The target was a bacterial urease-associated protein, or possibly one domain of it, with the sequence: MLELRPICEHCAKPLPPEAPDARICSYECTFCAACVEQVLLDVCPNCGGGFAPRPIRPASRLTRHPPATEAIHHPVDPVAHSAFAARSAAGTAE

The starting antibody Fv (each chain numbered sequentially, with H: marking heavy, L: light, and unprefixed residues the target) was: VH: QVQLQQPGAELVKPGASVKLSCKASGYNFASNIIHWVKQRPGHGLEWIGEIYPETGKTNYNEKIQKKATLTADKSSSTAFMQLSSLTSEDSAVYYCARESLPRTIGVWGAGTTVTVSS VL: DILLTQSPAILSVSPGERVSFSCRASQSVKIFLHWYQQRTNGSPRLLIKYDDDLESGIPSRFSGSGSGTDFTLSINSVESEDIANYYCQQHKGSRVTFGSGTKLEIK

Co-folded model of the target and the binder:
């Protein structure tokens, strides 16, 4: 089941279940749209893949299937990430 | 070059406290999490906790008796771990290590050997 | 809590043999499993990150694979410098755990 994580992994911005700016990679690492665009440059710092908008869980389903409560905060070093992102693009460019 | 410098050894008496240092160089200290890991002789690795130097925010291993207090001084690029109320069970090597890419612990210090003896 | 079980505790092999290290997680850690080498009197060294991603500077004889709960580190031709303890480590969430380790010995 998709985890609805409570904050952006980089900046710690709150991302409640209905947040329109929550983004996820294919392994569900969660960031806000601003961080994806400005810091991560559309490359996940963990897997090297892209991002998509996080699906919205209907409010009626949140009682039985609540969002995750564990805050995961792993700020990304922009210098290390730029090097990683450049290597990922060179090796897997489309 | 990225380095984490730790003193080699500390001798302490039971019941005392010790403050271990971890001096970073070759990277932006404030923007990278520092982890602390304990290894008793003949045992595996045990995660103590982490600190984000930019904010001073800490996260500790709640499954072990809290012995450690983590701090960071951005001006000296140094992370600290204070161990309190020491017993013989606290005799171990204590590593500091830098989180490289998120969730990875890619750069390790040489470790400080803490010996607690009467 | 996510427990990591490493087996066996000791592997004893001849030089040039292929060896595999097992790490099992009590629940899925997805790709957030990493492997470390620690030689006697040395610091841990990151070998494999994110399940199967070889760390820069690590020899290509090392490889990783996994299924989210069952993970394998492999050395396709063991060398004498590979004598060490090997640890898996998970960081799926906010908490880190290490496996108990497997010691590699050369006959």
């Amino acid at each position: 089941m998709l985890e609805l994580r409570p904050i952006c992994e980089h900046c710690a911005k709150p991302l409640p279940p209905e947040a329109p700016d929550a983004r996820i990679c294919s392994y569900e690492c969660t960031f806000c749209a601003a961080c994806v665009e400005q810091v991560l440059l559309d490359v996940c710092p963990n897997c090297g893949g892209g991002f998509a908008p996080r699906p919205i869980r209907p409010a009626s389903r949140l009682t039985r299937h609540p969002p995750a409560t564990e805050a995961i905060h792993h700020p990304v070093d922009p210098v290390a990430h730029s090097a990683f992102a450049a290597r990922s693009a060179a090796g897997t460019a489309e | 070059q990225v380095q984490l410098q730790q003193p080699g050894a500390e001798l302490v008496k039971p019941g005392a406290s010790v403050k271990l240092s971890c001096k970073a160089s070759g990277y932006n200290f404030a923007s990278n999490i520092i982890h602390w890991v304990k290894q008793r002789p003949g045992h595996g690795l045990e995660w103590i906790g982490e600190i984000y130097p930019e904010t001073g925010k800490t996260n500790y291993n709640e499954k072990i008796q809290k012995k450690a207090t983590l701090t960071a001084d951005k001006s000296s690029s140094t992370a600290f771990m204070q161990l309190s109320s020491l017993t013989s069970e606290d005799s171990a090597v204590y590593y500091c290590a830098r989180e490289s890419l998120p969730r990875t612990i890619g750069v390790w210090g040489a470790g400080t050997t803490v010996t607690v003896s009467s | 809590d996510i427990l990591l079980t490493q087996s066996p505790a000791i592997l004893s092999v001849s030089p040039g043999e292929r060896v595999s290290f097992s790490c099992r997680a009590s629940q899925s850690v997805k790709i957030f499993l990493h492997w470390y080498q620690q030689r006697t009197n040395g610091s841990p060294r990151l070998l494999i990150k994110y399940d199967d991603d070889l760390e820069s500077g690590i020899p290509s004889r090392f490889s990783g694979s996994g299924s989210g709960t069952d993970f394998t580190l492999s050395i396709n031709s063991v060398e004498s410098e590979d004598i060490a303890n090997y640890y898996c480590q998970q960081h799926k969430g906010s908490r880190v755990t290490f496996g108990s380790g497997t010691k590699l010995e050369i006959k």

All structures and outcomes were computed rather than measured, and may not reflect real binding.

When L:p.Ile31Gln was introduced into the starting design, the initial reference, predicted binding was greatly weakened. In CDR-L1, L:Ile31 had rested against Tyr27 and Cys47, whereas the mutant could not be placed on the target with confidence. A flexible, polar amide was probably a poor replacement for a compact hydrophobic group there.

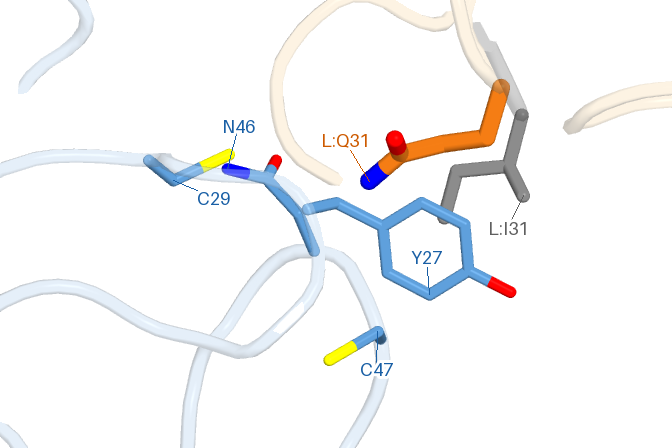
L:p.Ile31Gln near Tyr27, Cys29, Asn46 and Cys47, with the old side chain gray, the new one orange and target residues blue. Here and below, any dashes link polar atoms that lie close in one sampled model; a bond that most other predictions lack is treated as absent in the text.

The predicted effect of H:p.Ser31Thr was to leave binding neither stronger nor weaker. This CDR-H1 serine had only grazed Pro75 and Asp77, and threonine grazed Pro75 alone. An extra methyl group apparently mattered little at the edge of the interface.

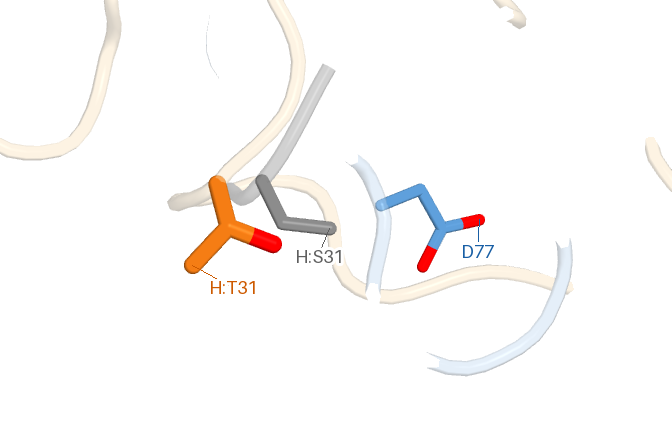
H:p.Ser31Thr beside Asp77.

For the mutant H:p.Ile33Trp/L:p.Arg95Asn, modelled binding was weaker than that of the reference. H:Ile33 in CDR-H1 had lain lightly against His73, His74 and Pro75, and L:Arg95 in CDR-L3 against Glu70. No reliable binding arrangement emerged for the mutant. Crowding by the indole or loss of positive charge near Glu70 could have been responsible, but the two were not separated.

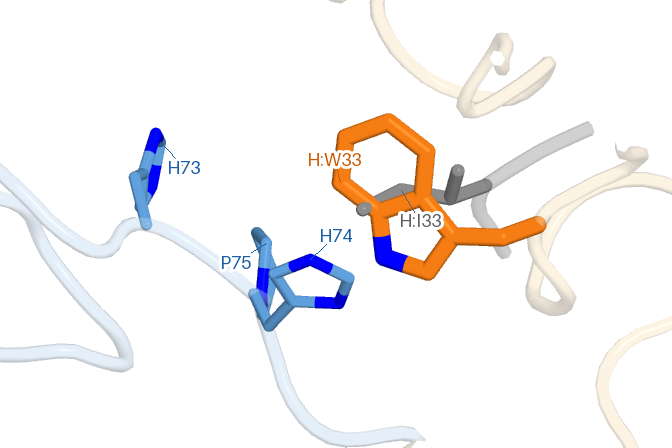
H:p.Ile33Trp near His73, His74 and Pro75.

H:p.Tyr52Phe had no appreciable effect on predicted binding. The CDR-H2 ring, stripped of its hydroxyl, met Asp77 instead of His73 and Pro75. Hydrogen bonds formed from H:Arg103 to His74 and from L:Tyr50 to the Asn46 backbone, while those from H:Asn32 to Asp77 and from L:Lys30 to the Tyr27 backbone disappeared. These changes may have cancelled out, and the tyrosine was retained.

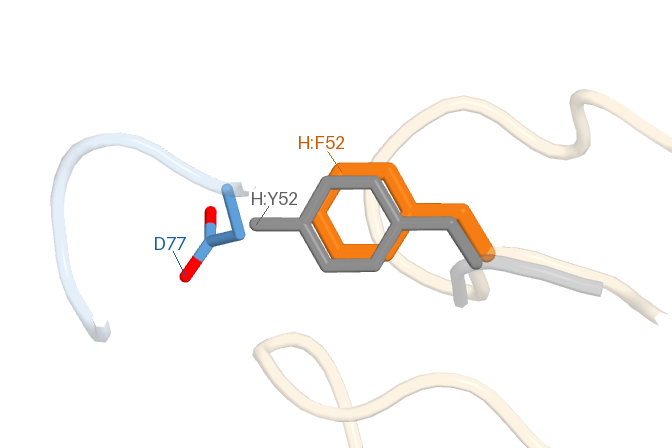
H:p.Tyr52Phe beside Asp77, with the old binder superimposed on the new pose.

Introducing L:p.Tyr50Ile improved computed binding, and this mutant became the reference. The CDR-L2 tyrosine had pressed against Asn46 and hydrogen-bonded to it; isoleucine hardly reached it, and L:Ser94 also lost its packing against Glu70. These losses did not explain the gain, although a smaller side chain may have let neighboring loops settle more comfortably.

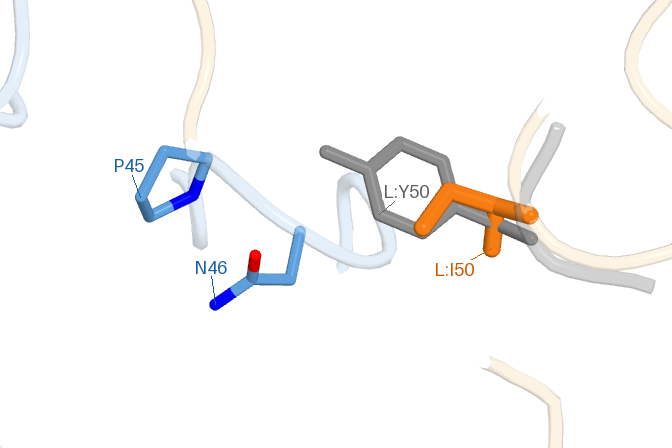
L:p.Tyr50Ile near Pro45 and Asn46.

H:p.Ile33His was expected neither to strengthen nor to weaken binding. Isoleucine had by now packed against Pro75, and histidine kept that contact while adding packing and a hydrogen bond with His74. However, H:Leu101 lost Ala80 and H:Arg103 lost its hydrogen bond to Asn46, possibly offsetting the local gain. The substitution was not kept.

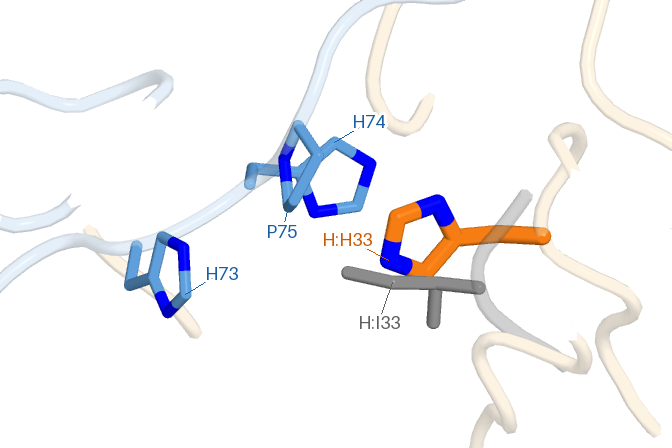
H:p.Ile33His near His73, His74 and Pro75.

The H:p.Leu101Arg mutant was predicted to bind on a par with the reference. In CDR-H3, leucine had covered Ala80, His81 and Phe84 on a target helix, whereas arginine hydrogen-bonded to the backbone of Pro45 and Asn46. H:Arg103 again lost its bond to Asn46. Polar contacts thus seemed to compensate for hydrophobic ones without surpassing them, and leucine stayed.

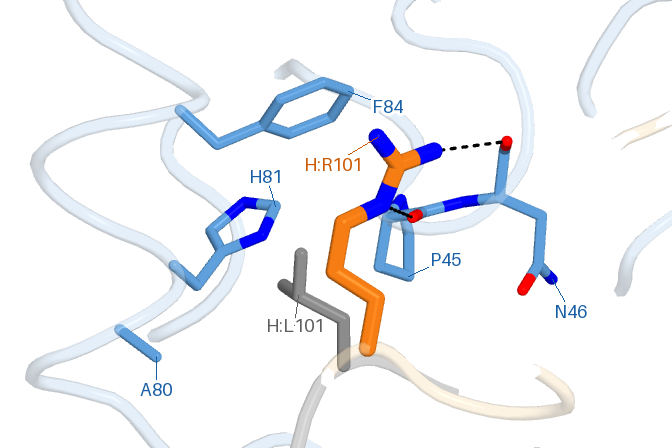
H:p.Leu101Arg with Pro45, Asn46, Ala80, His81 and Phe84.

L:p.Ile31Leu proved strongly unfavorable for predicted binding. Leucine kept the Tyr27 contact and also reached Asn46, but the antibody shifted on the target and H:Arg103 no longer hydrogen-bonded to Asn46. Since both glutamine and leucine fared badly, hydrophobicity alone was evidently insufficient, and the site probably depended on the β-branched shape of isoleucine.

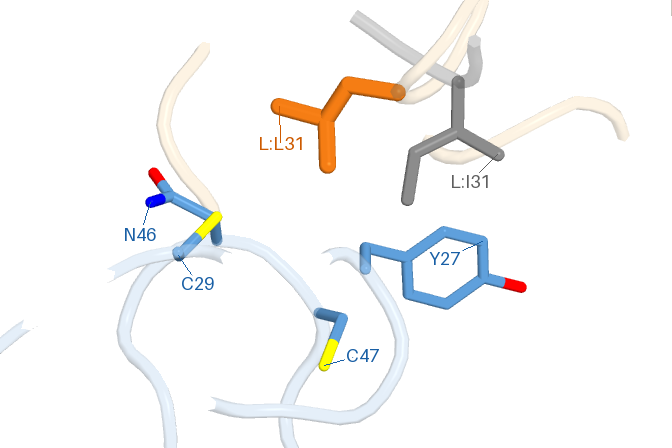
L:p.Ile31Leu near Tyr27, Cys29, Asn46 and Cys47.

When H:p.Ile34Met was introduced, modelled binding improved, and the substitution was carried forward. Neither residue at this CDR-H1 position made a lasting contact with the target, yet H:Pro102 gained packing against Phe84 and L:Lys30 against Tyr27. The effect was presumably indirect, perhaps through altered packing beneath the binding loops.

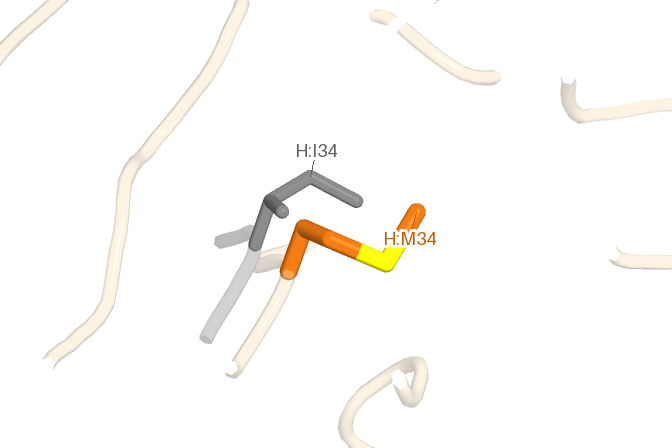
H:p.Ile34Met, with no target residue close enough to be drawn.

The predicted effect of H:p.Ser31Lys/H:p.Glu99Thr was stronger binding, and both substitutions entered the reference. H:Ser31 had by then been hydrogen-bonded to Asp77; lysine kept only the packing, while H:Asn32 gained a hydrogen bond to that aspartate. In CDR-H3, threonine gave up the glutamate's hydrogen bond to His74 and made no stable contact. A more positive binder may have suited this acidic neighborhood, but neither substitution could be credited alone.

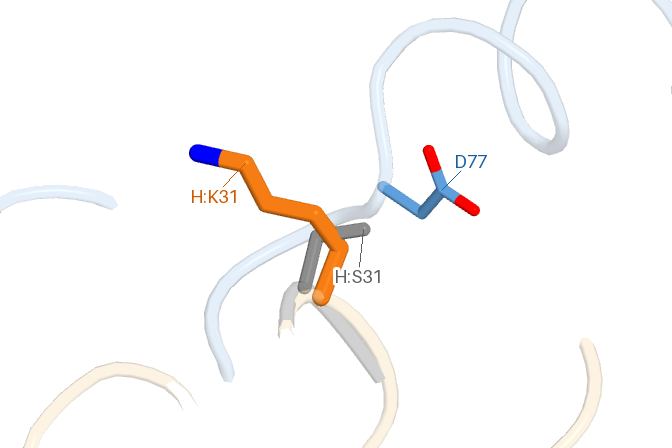
H:p.Ser31Lys beside Asp77.

For L:p.Gly93Phe/L:p.Ser94Thr, computed binding fell below that of the reference. In CDR-L3, the glycine backbone had hydrogen-bonded to His74, and phenylalanine instead lay against Glu70 and Ile72. Threonine preserved both of the serine's hydrogen bonds to Glu70, but not its packing. The loop may have needed small residues to approach closely, though the individual contributions were unresolved.

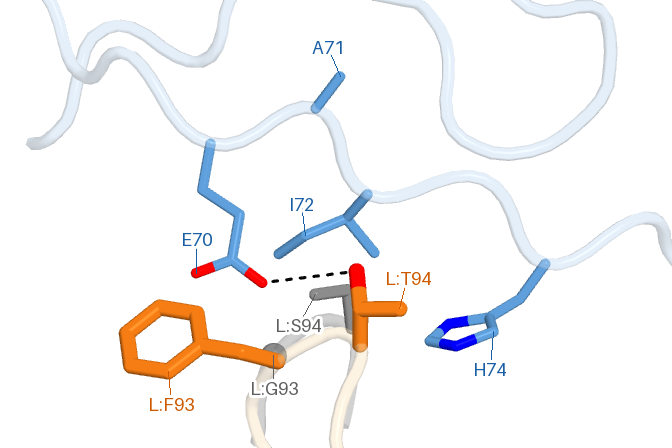
L:p.Gly93Phe/L:p.Ser94Thr near Glu70, Ala71, Ile72 and His74.

H:p.Arg103Asp/L:p.Lys30Glu was highly unfavorable in the prediction. H:Arg103 in CDR-H3 had formed a salt bridge with Glu9 and contacted Asn46 and His74; aspartate still engaged His74, but lost Asn46 and placed a negative charge near Glu9. L:Lys30 in CDR-L1 had paired with Glu28 and hydrogen-bonded to the Tyr27 backbone, whereas glutamate merely packed against Tyr27. L:Phe32 also lost Cys29. Breaking both salt bridges probably outweighed any relief of repulsion between L:Lys30 and Arg5, although neither reversal was tested alone.

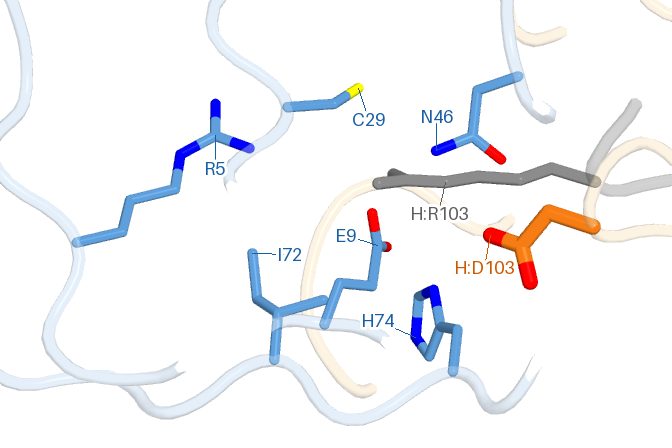
H:p.Arg103Asp among Arg5, Glu9, Cys29, Asn46, Ile72 and His74.

Introducing H:p.Ile33Leu left predicted binding essentially unchanged, and the reference stood. Both isomers packed against His74. Together with the histidine result, this suggested that the position accepted various medium-sized side chains, unlike L:Ile31.

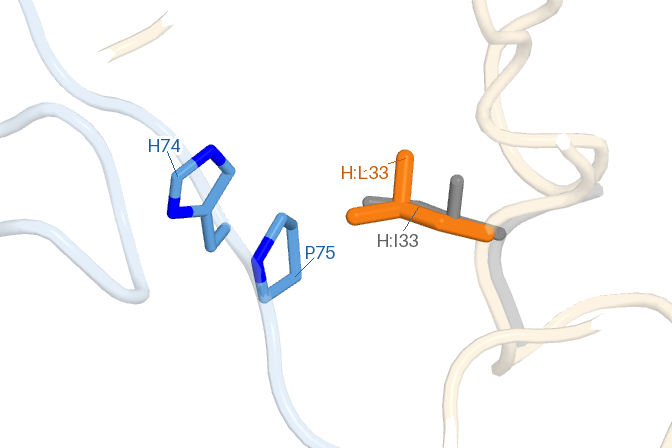
H:p.Ile33Leu near His74 and Pro75.

L:p.His91Asn was expected to strengthen binding, and it was adopted. The CDR-L3 histidine had packed against His74 and hydrogen-bonded to it, while asparagine made no persistent target contact. Elsewhere, L:Lys30 gained a salt bridge with Glu3. The smaller residue may have eased crowding around His74, but the local contacts did not account for the improvement.

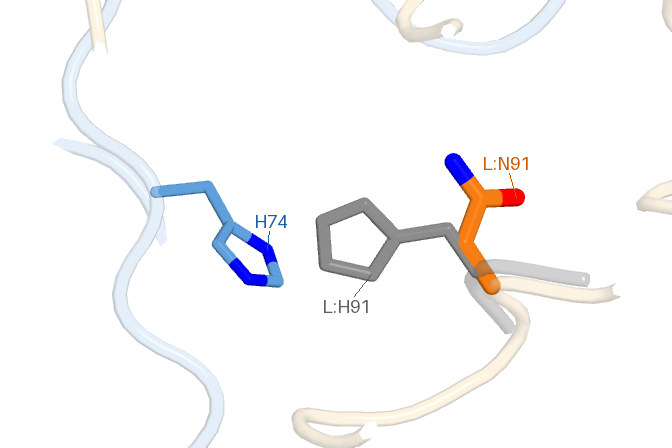
L:p.His91Asn beside His74.

The H:p.Tyr52Asp/H:p.Pro102Tyr mutant was modelled as binding more weakly than the reference. Aspartate scarcely touched Pro75, against which H:Tyr52 had packed. At the CDR-H3 position, tyrosine kept the proline's contact with Phe84 and added Asn46 and Cys47, but neighboring H:Leu101 lost Pro45, Ala80 and His81. Removing the aromatic ring, reshaping CDR-H3, or both could have caused the decline.

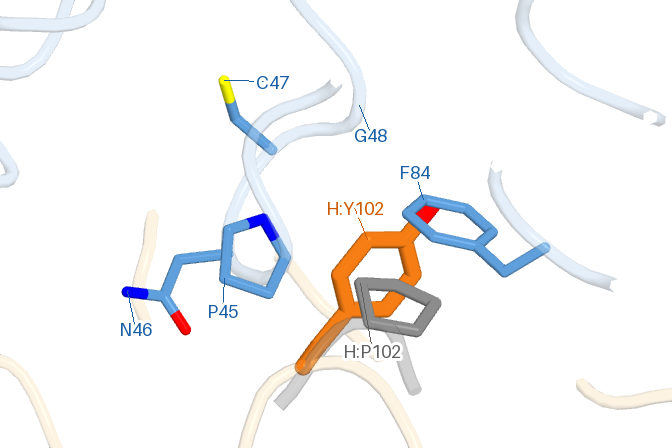
H:p.Pro102Tyr near Pro45, Asn46, Cys47, Gly48 and Phe84.

The best design overall combined H:p.Ser31Lys/H:p.Ile34Met/H:p.Glu99Thr with L:p.Tyr50Ile/L:p.His91Asn. It had a confidently modelled interface and was predicted to bind far better than the starting antibody.

Its sequence was: VH: QVQLQQPGAELVKPGASVKLSCKASGYNFAKNIMHWVKQRPGHGLEWIGEIYPETGKTNYNEKIQKKATLTADKSSSTAFMQLSSLTSEDSAVYYCARTSLPRTIGVWGAGTTVTVSS VL: DILLTQSPAILSVSPGERVSFSCRASQSVKIFLHWYQQRTNGSPRLLIKIDDDLESGIPSRFSGSGSGTDFTLSINSVESEDIANYYCQQNKGSRVTFGSGTKLEIK

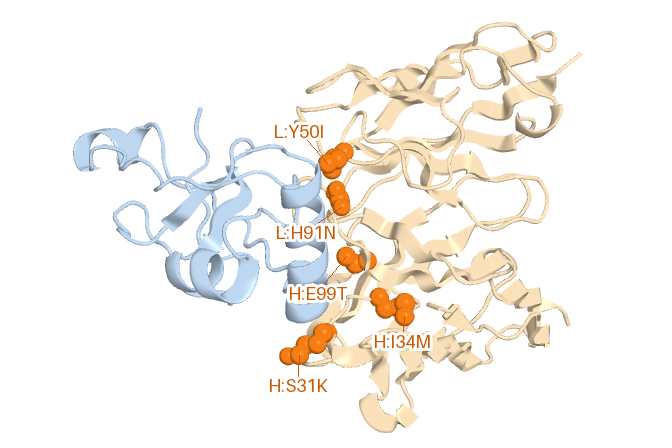
The final complex, with the target pale blue, the binder pale orange and side chains differing from the start shown as orange spheres.

Taken together, the predictions favored positive side chains facing the target's glutamates: H:Arg103 at Glu9, L:Lys30 at Glu3 and Glu28, and L:Lys92 at Glu3. They favored isoleucine specifically at L:31 against Tyr27, flanked by aromatic L:Phe32 on Tyr27, Cys29 and Asn46. H:Leu101 and H:Pro102 covered the helix at Phe84, although arginine was tolerated at H:101. Along the target loop from Glu70 to Asp77, the preferred design had small L:Gly93 and L:Ser94, a medium-sized residue at H:33, an aromatic ring at H:52, and H:Lys31 and H:Asn32 beside Asp77.

The models also favored smaller residues at L:50 and L:91, even at the cost of hydrogen bonds, and methionine at H:34, away from the target. They argued against glutamine or leucine at L:31 and against reversing the charges at H:103 and L:30 together. Bulky aromatics at H:33, H:102 or L:93 and aspartate at H:52 were also disfavored, though less certainly, since each was examined only alongside another substitution.